Client: How does a small protein grip the side of a β-sheet, where small polar side chains, hydrophobic patches and scattered charges lie together? That is the problem posed by ApaG, the Co2+/Mg2+ efflux protein from Alteromonadaceae.

The target is: MTLADDIKISVVTQLLENQSVPAENRYAFAYTIHMRNLSHYTVQLRNRYWQITNGNNKTHEVSGAGVVGEEPILEPNGEYTYTSGAVLDTPVGSMQGHFEFEDPTGNMFLVPVPIFSFIKANSVN

My starting minibinder, 67 residues long, is: MEIIIRRRNGEEEVYRDVNPEQVKEAYRIALESLGFPVSEEDLDELAAKFLRQAEREGDRYKWVVRQ

Structure prediction before any mutation:
């Protein structure tokens, strides 16, 4: 049982029709991530890492400090929500990766984000 | 649920009884700041999905959005 097990993450995605140009193979998606700290420790988000995979199994990586210019602190039972975007060259794809948090003693730990999908709602017809 | 909007002029608007229009405004600000301006139709769908997920998860989300 690890501190990472107590950091709960959920994700919602949405195609941004206004920012997508299918004729140019450009599909913009928003993703909203919700974090909840169920542990008894205050933790701080320090880094993110993403693998983004398109509908042709081509993957690229994104990494950096924080999220949306923030390194949020999550107190016990604290929550943090943010939205960001991704541009794919196919109407479906997926994302996975992890966040890196710092505990109260300065030790770093990874919280994996299970793979989640970008799907244009009508692609299954 | 709580949405906090920090405006460019330094004002901070705090909403604790969140309605769909406040969720749309949070999305508009967040996405426009990333270069993703959105239509009203996209915002309607984003807000609906956000609120359905918040309801399923106990409506405890805290979203801080910086203009």
């Amino acid at each position: 049982m690890t501190l990472a097990d107590d950091i709960k993450i959920s994700v919602v995605t949405q195609l941004l029709e206004n920012q997508s140009v299918p004729a140019e193979n450009r599909y913009a998606f928003a993703y909203t991530i919700h974090m909840r700290n169920l542990s008894h420790y205050t933790v701080q988000l320090r880094n993110r890492y993403w693998q983004i995979t398109n509908g042709n199994n081509k993957t690229h990586e994104v990494s950096g400090a924080g999220v949306v210019g923030e390194e949020p602190i999550l107190e016990p039972n604290g929550e943090y929500t943010y939205t960001s975007g991704a541009v794919l060259d196919t109407p479906v794809g997926s994302m996975q990766g992890h966040f890196e948090f710092e505990d109260p003693t300065g030790n770093m730990f990874l919280v994996p984000v299970p793979i989640f999908s970008f799907i244009k709602a009508n692609s299954v017809n | 649920m709580e949405i906090i909007i920090r405006r460019r002029n330094g004002e901070e608007e705090v909403y604790r009884d969140v309605n769909p229009e406040q969720v749309k405004e949070a999305y508009r600000i967040a996405l426009e700041s990333l270069g993703f301006p959105v239509s009203e139709e996209d915002l309607d769908e984003l807000a609906a999905k956000f609120l359905r997920q918040a309801e399923r998860e106990g409506d405890r989300y805290k979203w801080v959005v910086r203009q």

Consultant: Every structure and outcome here comes from prediction, with no experimental measurement. The binder lays two helices and their connecting loop across the sheet, while its third strand pairs with the target's backbone at Thr81. Each design is compared with the reference, the best so far, and substitutions always refer to the binder.

Client: What does W63F do? Trp63, in the third strand, rests on the target's Thr81 and Thr83.

Consultant: Predicted binding is much stronger, and this becomes the reference. Phe63 keeps both threonines and adds the target's Tyr82, while the binder's Asp59 gains bonds to target His34 and Arg36. The smaller ring probably seats better against the sheet.

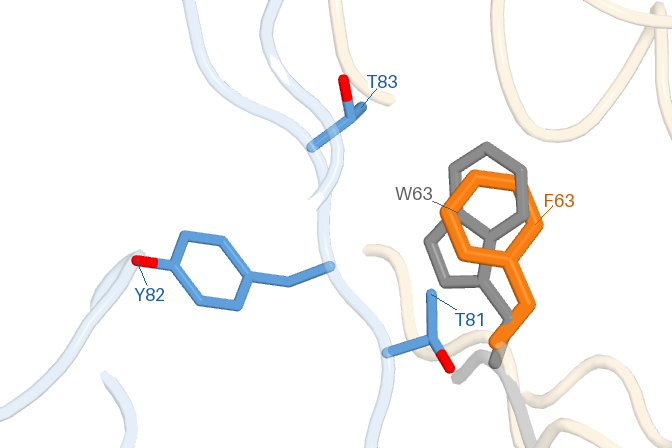
W63F beside target Thr81, Tyr82 and Thr83, with the old side chain gray, the new one orange and target residues blue. Throughout, dashed lines are the polar contacts of just the one model drawn; the text goes by what most predictions agree on, which may be fewer bonds.

Client: And R6V/K49V? Arg6, in the first strand, forms a salt bridge with target Glu70. Lys49, in the second helix, lies on target Val12 and hydrogen-bonds to Gln14 and the Thr13 backbone.

Consultant: Computed binding goes down. Val6 has no lasting contact, and Val49 touches target Ala121 instead of the old partners. Valine lacks the reach and polar tip those bonds need, though either loss could be responsible.

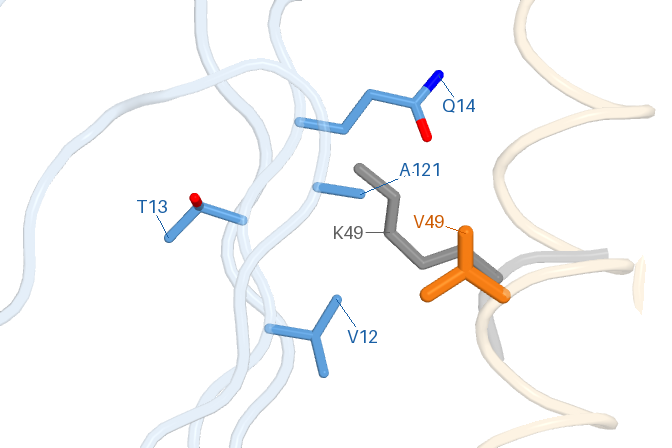
K49V with target Val12, Thr13, Gln14 and Ala121.

Client: What about L34E/Y61L? Leu34, in the first helix, touches target Ser84. Tyr61, in the loop before the third strand, covers target His34 and Thr81 and bonds to Glu79 through its backbone.

Consultant: The modelled interface deteriorates sharply. Glu34 hydrogen-bonds to the serine, but Leu61 retains only the histidine. Those lost contacts may matter, as may the cost of partly burying a carboxylate.

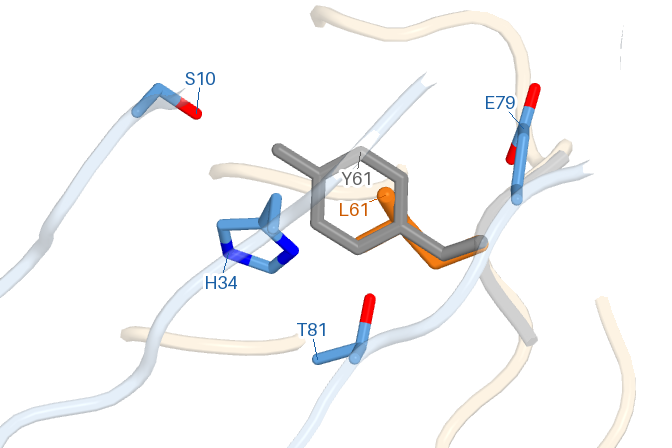
Y61L with target Ser10, His34, Glu79 and Thr81.

Client: Take S39Y/R66G. Ser39, between the helices, hydrogen-bonds to target Asn18, and Arg66, in the third strand, only grazes target Val68, Gly69 and Glu70.

Consultant: The predicted effect is strongly negative. No reliable binding arrangement emerges, so I cannot describe new contacts. Tyrosine might crowd the loop, or glycine might loosen the strand.

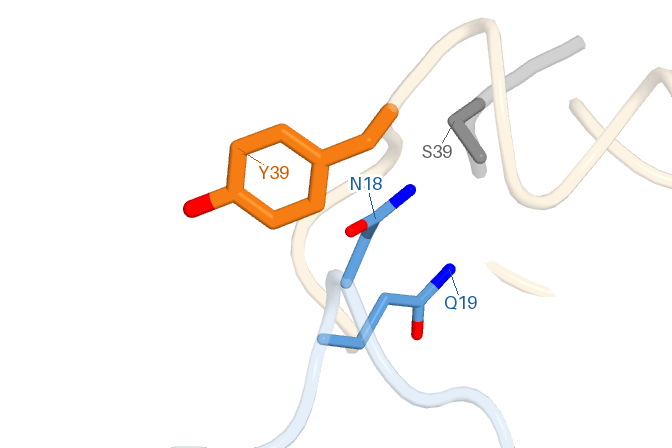
S39Y near target Asn18 and Gln19.

Client: How does D42Y fare? Asp42, in the second helix, touches target Leu16 and hydrogen-bonds to the backbone of Glu17 and Asn18.

Consultant: It is expected to reduce affinity greatly, and the binder's placement again becomes uncertain. Aspartate probably caps exposed backbone NH groups at the start of a short target helix, a job a bulky ring is poorly shaped for.

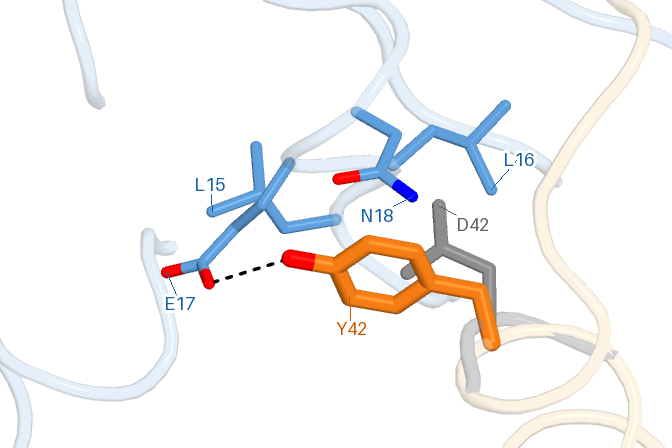
D42Y with target Leu15, Leu16, Glu17 and Asn18.

Client: What happens with K62Q? Lys62, in the third strand, pairs backbone to backbone with target Thr81.

Consultant: Computed binding drops steeply. Gln62 preserves the pairing, so the contacts don't explain it. Losing a positive charge near target Glu79 is one possibility.

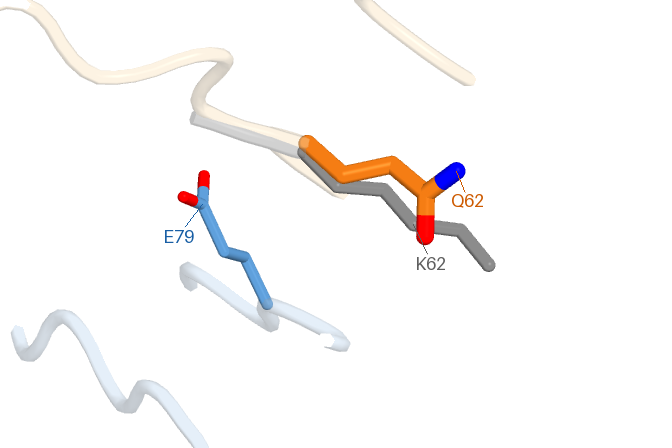
K62Q near target Glu79.

Client: And R52Q/E57Y, both in the second helix? Arg52 has no regular target partner, while Glu57 hydrogen-bonds to target Ser10.

Consultant: Predicted binding is far weaker. Gln52 stays clear of the target. Tyr57 keeps the serine bond and reaches target His34, while the binder's Asp59 loses its bonds to His34 and Arg36. The ring may displace that loop, but the change at 52 could also contribute.

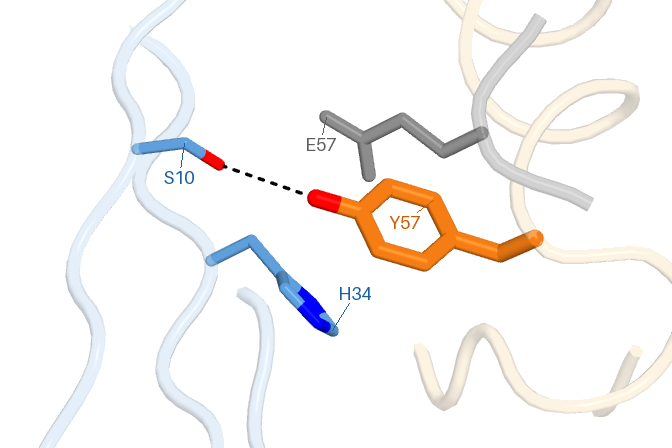
E57Y with target Ser10 and His34, the old binder superimposed on the new pose.

Client: What of Y61M? The tyrosine is the one contacting target His34, Thr81 and Glu79.

Consultant: Computed binding is essentially unchanged, so the reference stays. Met61 maintains all of those contacts. A flexible hydrophobic chain can apparently replace the ring, suggesting that neither aromaticity nor the hydroxyl is essential here.

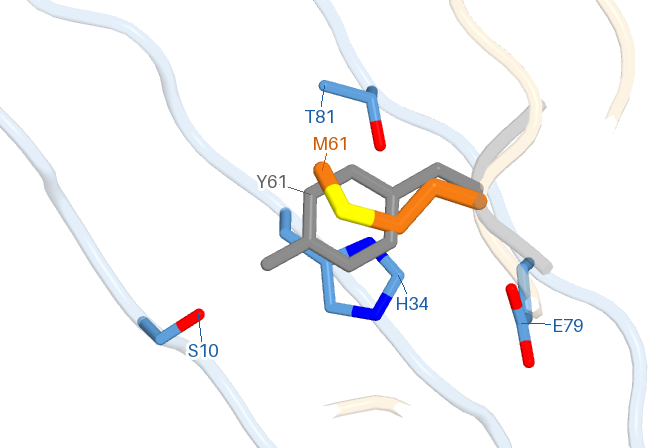
Y61M with target Ser10, His34, Glu79 and Thr81.

Client: Where does K62N leave us? It replaces the lysine whose backbone pairs with target Thr81.

Consultant: The predicted effect is negative, and large. Asn62 still pairs, but elsewhere the binder's Pro37 and Glu57 lose hydrogen bonds to target Gln19 and Ser10. As with glutamine, intact backbone pairing is not enough, and the cause remains unclear.

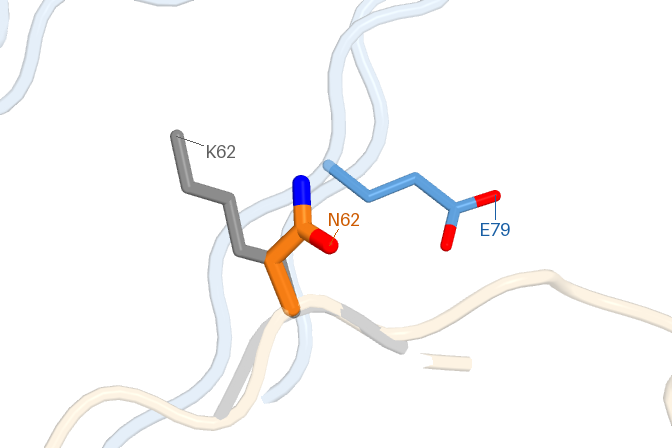
K62N near target Glu79.

Client: Consider S39N/L46V. Ser39 bonds to target Asn18, and Leu46, in the second helix, leans on target Gln14.

Consultant: The modelled interface deteriorates. Asn39 touches its partner without the hydrogen bond. Val46 still meets Gln14, but the binder's Lys49 stops bonding to that glutamine. Either missing bond could matter, and valine also suits helices less well than leucine.

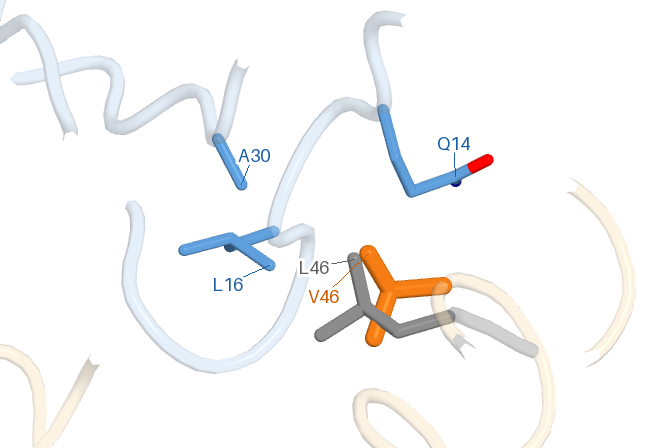
L46V with target Gln14, Leu16 and Ala30.

Client: How about A30K/D59W? The binder's Ala30, in the first helix, brushes target Thr83. Asp59, in the loop after the second helix, hydrogen-bonds to target His34 and forms a salt bridge with Arg36, close to Glu79.

Consultant: This pair is expected to reduce affinity substantially. Lys30 reaches target Val68 and Thr83. Trp59 lies on target Ser10 and still bonds to His34, but the salt bridge disappears and the binder's Tyr61 leaves that histidine. Added bulk at either position may disturb the fit.

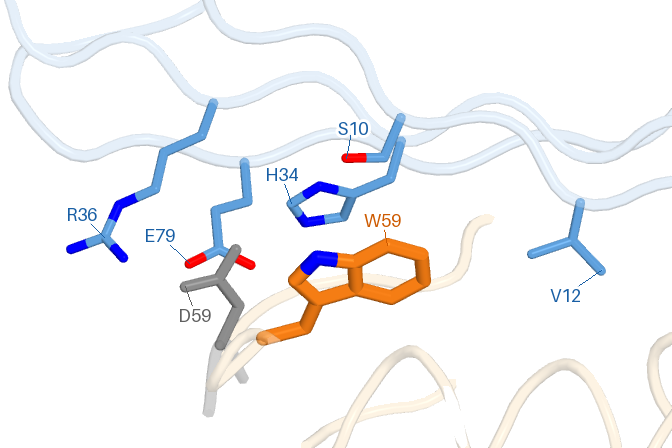
D59W with target Ser10, Val12, His34, Arg36 and Glu79.

Client: And K62R/R66Y? Lys62 pairs with target Thr81, and Arg66 skims the target loop from Val68 to Glu70.

Consultant: Computed binding goes down a long way. Arg62 keeps the pairing and touches target Glu79, while Tyr66 rests on Val68 and hydrogen-bonds to Glu70 and Tyr80. The binder's Asp59 loses its bonds, however. Keeping a positive charge at 62 does not protect this design, though the tyrosine could be the cause.

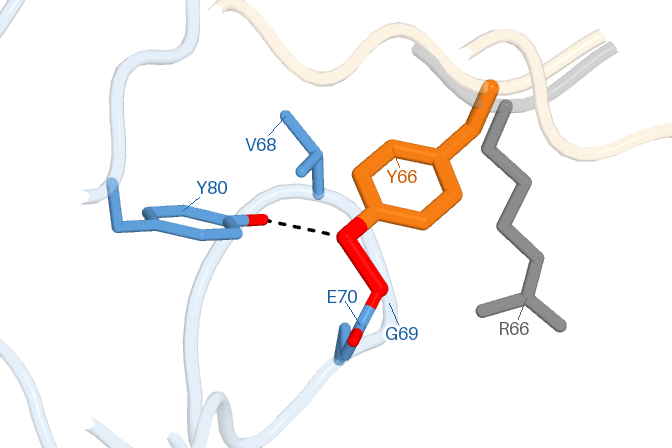
R66Y with target Val68, Gly69, Glu70 and Tyr80.

Client: What comes of Y61T/F63Y? Tyr61 covers target His34 and Thr81, and Phe63 sits on target Thr81, Tyr82 and Thr83.

Consultant: Predicted binding is much weaker. Thr61 and Tyr63 add hydrogen bonds to target Thr81 and Thr83 respectively, but position 61 no longer reaches His34. Hydroxyls must shed water to enter an interface, and these bonds may not repay that cost or the lost packing.

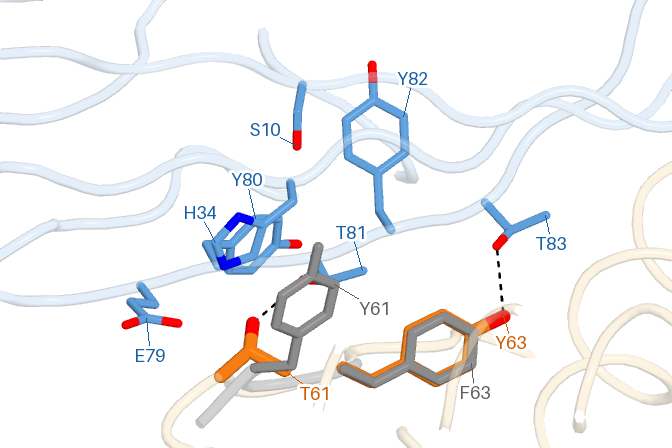
Y61T/F63Y with target Ser10, His34, Glu79, Tyr80, Thr81, Tyr82 and Thr83.

Client: What about R6K/V18P? Arg6 makes the salt bridge to target Glu70, and the binder's Val18, in a loop, has no consistent target contact.

Consultant: The modelled interface improves, making this the new reference. Lys6 keeps the bridge, and Pro18 stays off the target. The binder's Phe50 shifts from target Thr32 to His34, and its Asp59 loses its bonds, so those appear dispensable. Proline might stiffen its loop, but the contacts give no clear explanation, and neither substitution can be credited alone.

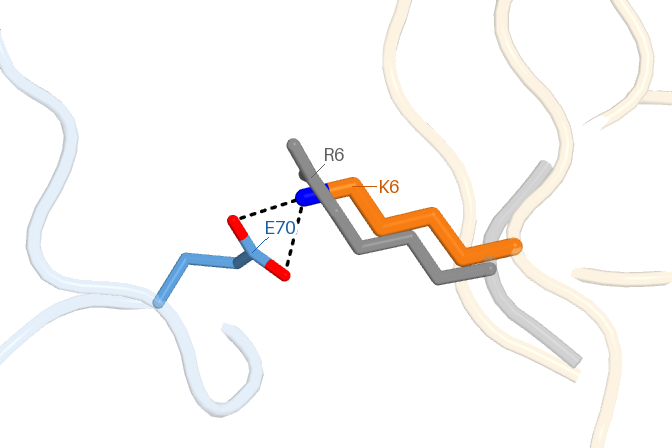
R6K with target Glu70.

Client: How does F36M/R66N compare? Phe36, between the helices, spreads over target Leu16, Gln19, Ala28, Gly85 and Val87. In this reference, Arg66 forms a salt bridge with target Glu70.

Consultant: The predicted effect is about neutral, and the reference stands. Met36 retains only Gln19 and Gly85, and Asn66 touches Glu70 without a bridge. The binder's Phe50 regains target Thr32. Both positions seem to have some latitude, unless their effects offset each other.

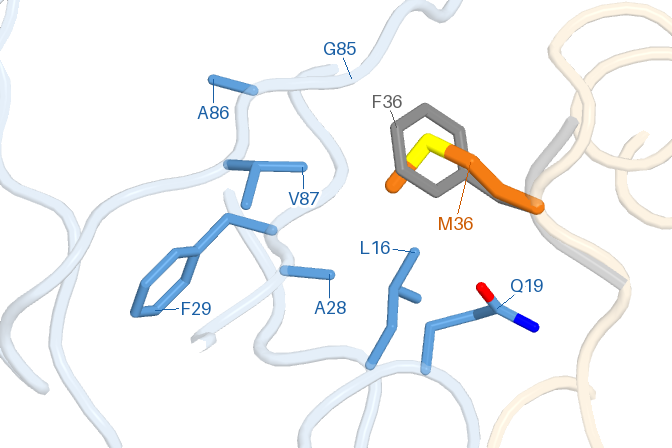
F36M with target Leu16, Gln19, Ala28, Phe29, Gly85, Ala86 and Val87.

Client: And P37N/E45K? Pro37, between the helices, touches target Gln19 and bonds through its backbone to Asn18 and Gln19. Glu45, in the second helix, hydrogen-bonds to target Gln14.

Consultant: Computed binding goes up, and both are carried forward. Asn37 keeps the backbone bonds, Lys45 lies against Gln14 without a hydrogen bond, and the binder's Ser39 gains a backbone bond to target Asn18. Removing proline may let the loop settle, or lysine may suit a target carrying Glu17 nearby.

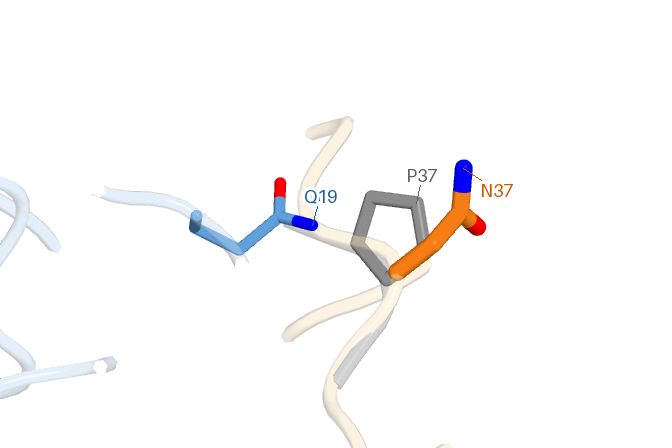
P37N with target Gln19.

Client: Which design is best overall?

Consultant: That one, R6K/V18P/P37N/E45K/W63F. Its modelled interface is confident, and its predicted binding is far stronger than the start's.

Its sequence is: MEIIIKRRNGEEEVYRDPNPEQVKEAYRIALESLGFNVSEEDLDKLAAKFLRQAEREGDRYKFVVRQ

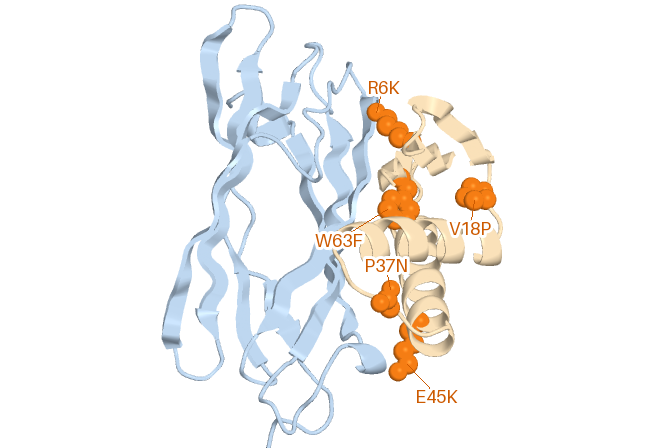
The whole final complex, with the target pale blue, the binder pale orange and side chains that differ from the start as orange spheres.

Client: So what does this target want from a binder?

Consultant: Along the target strand around Thr81, the predictions favor backbone pairing through binder positions 62 and 64, with lysine at 62 and phenylalanine at 63. Position 61 suits a side chain spanning toward target His34, such as tyrosine or methionine. Across the site, they favor Asp42 against the backbone of target Glu17 and Asn18.

The evidence from paired substitutions is less direct. It supports a small hydrogen-bonding residue at binder position 39, leucine at 46, lysine at 49 reaching target Thr13 and Gln14, and a positive charge at 6 facing target Glu70. The binder's Tyr27, Leu31, Leu34 and Phe36 cover the surface between, though methionine appears tolerated at 36.

The predictions argue against tyrosine at 42 and neutral amides at 62, and more tentatively against bulky rings at 39, 57 or 59. Above all, they favor preserving the fit over collecting extra contacts, since several designs gain hydrogen bonds while their computed binding falls.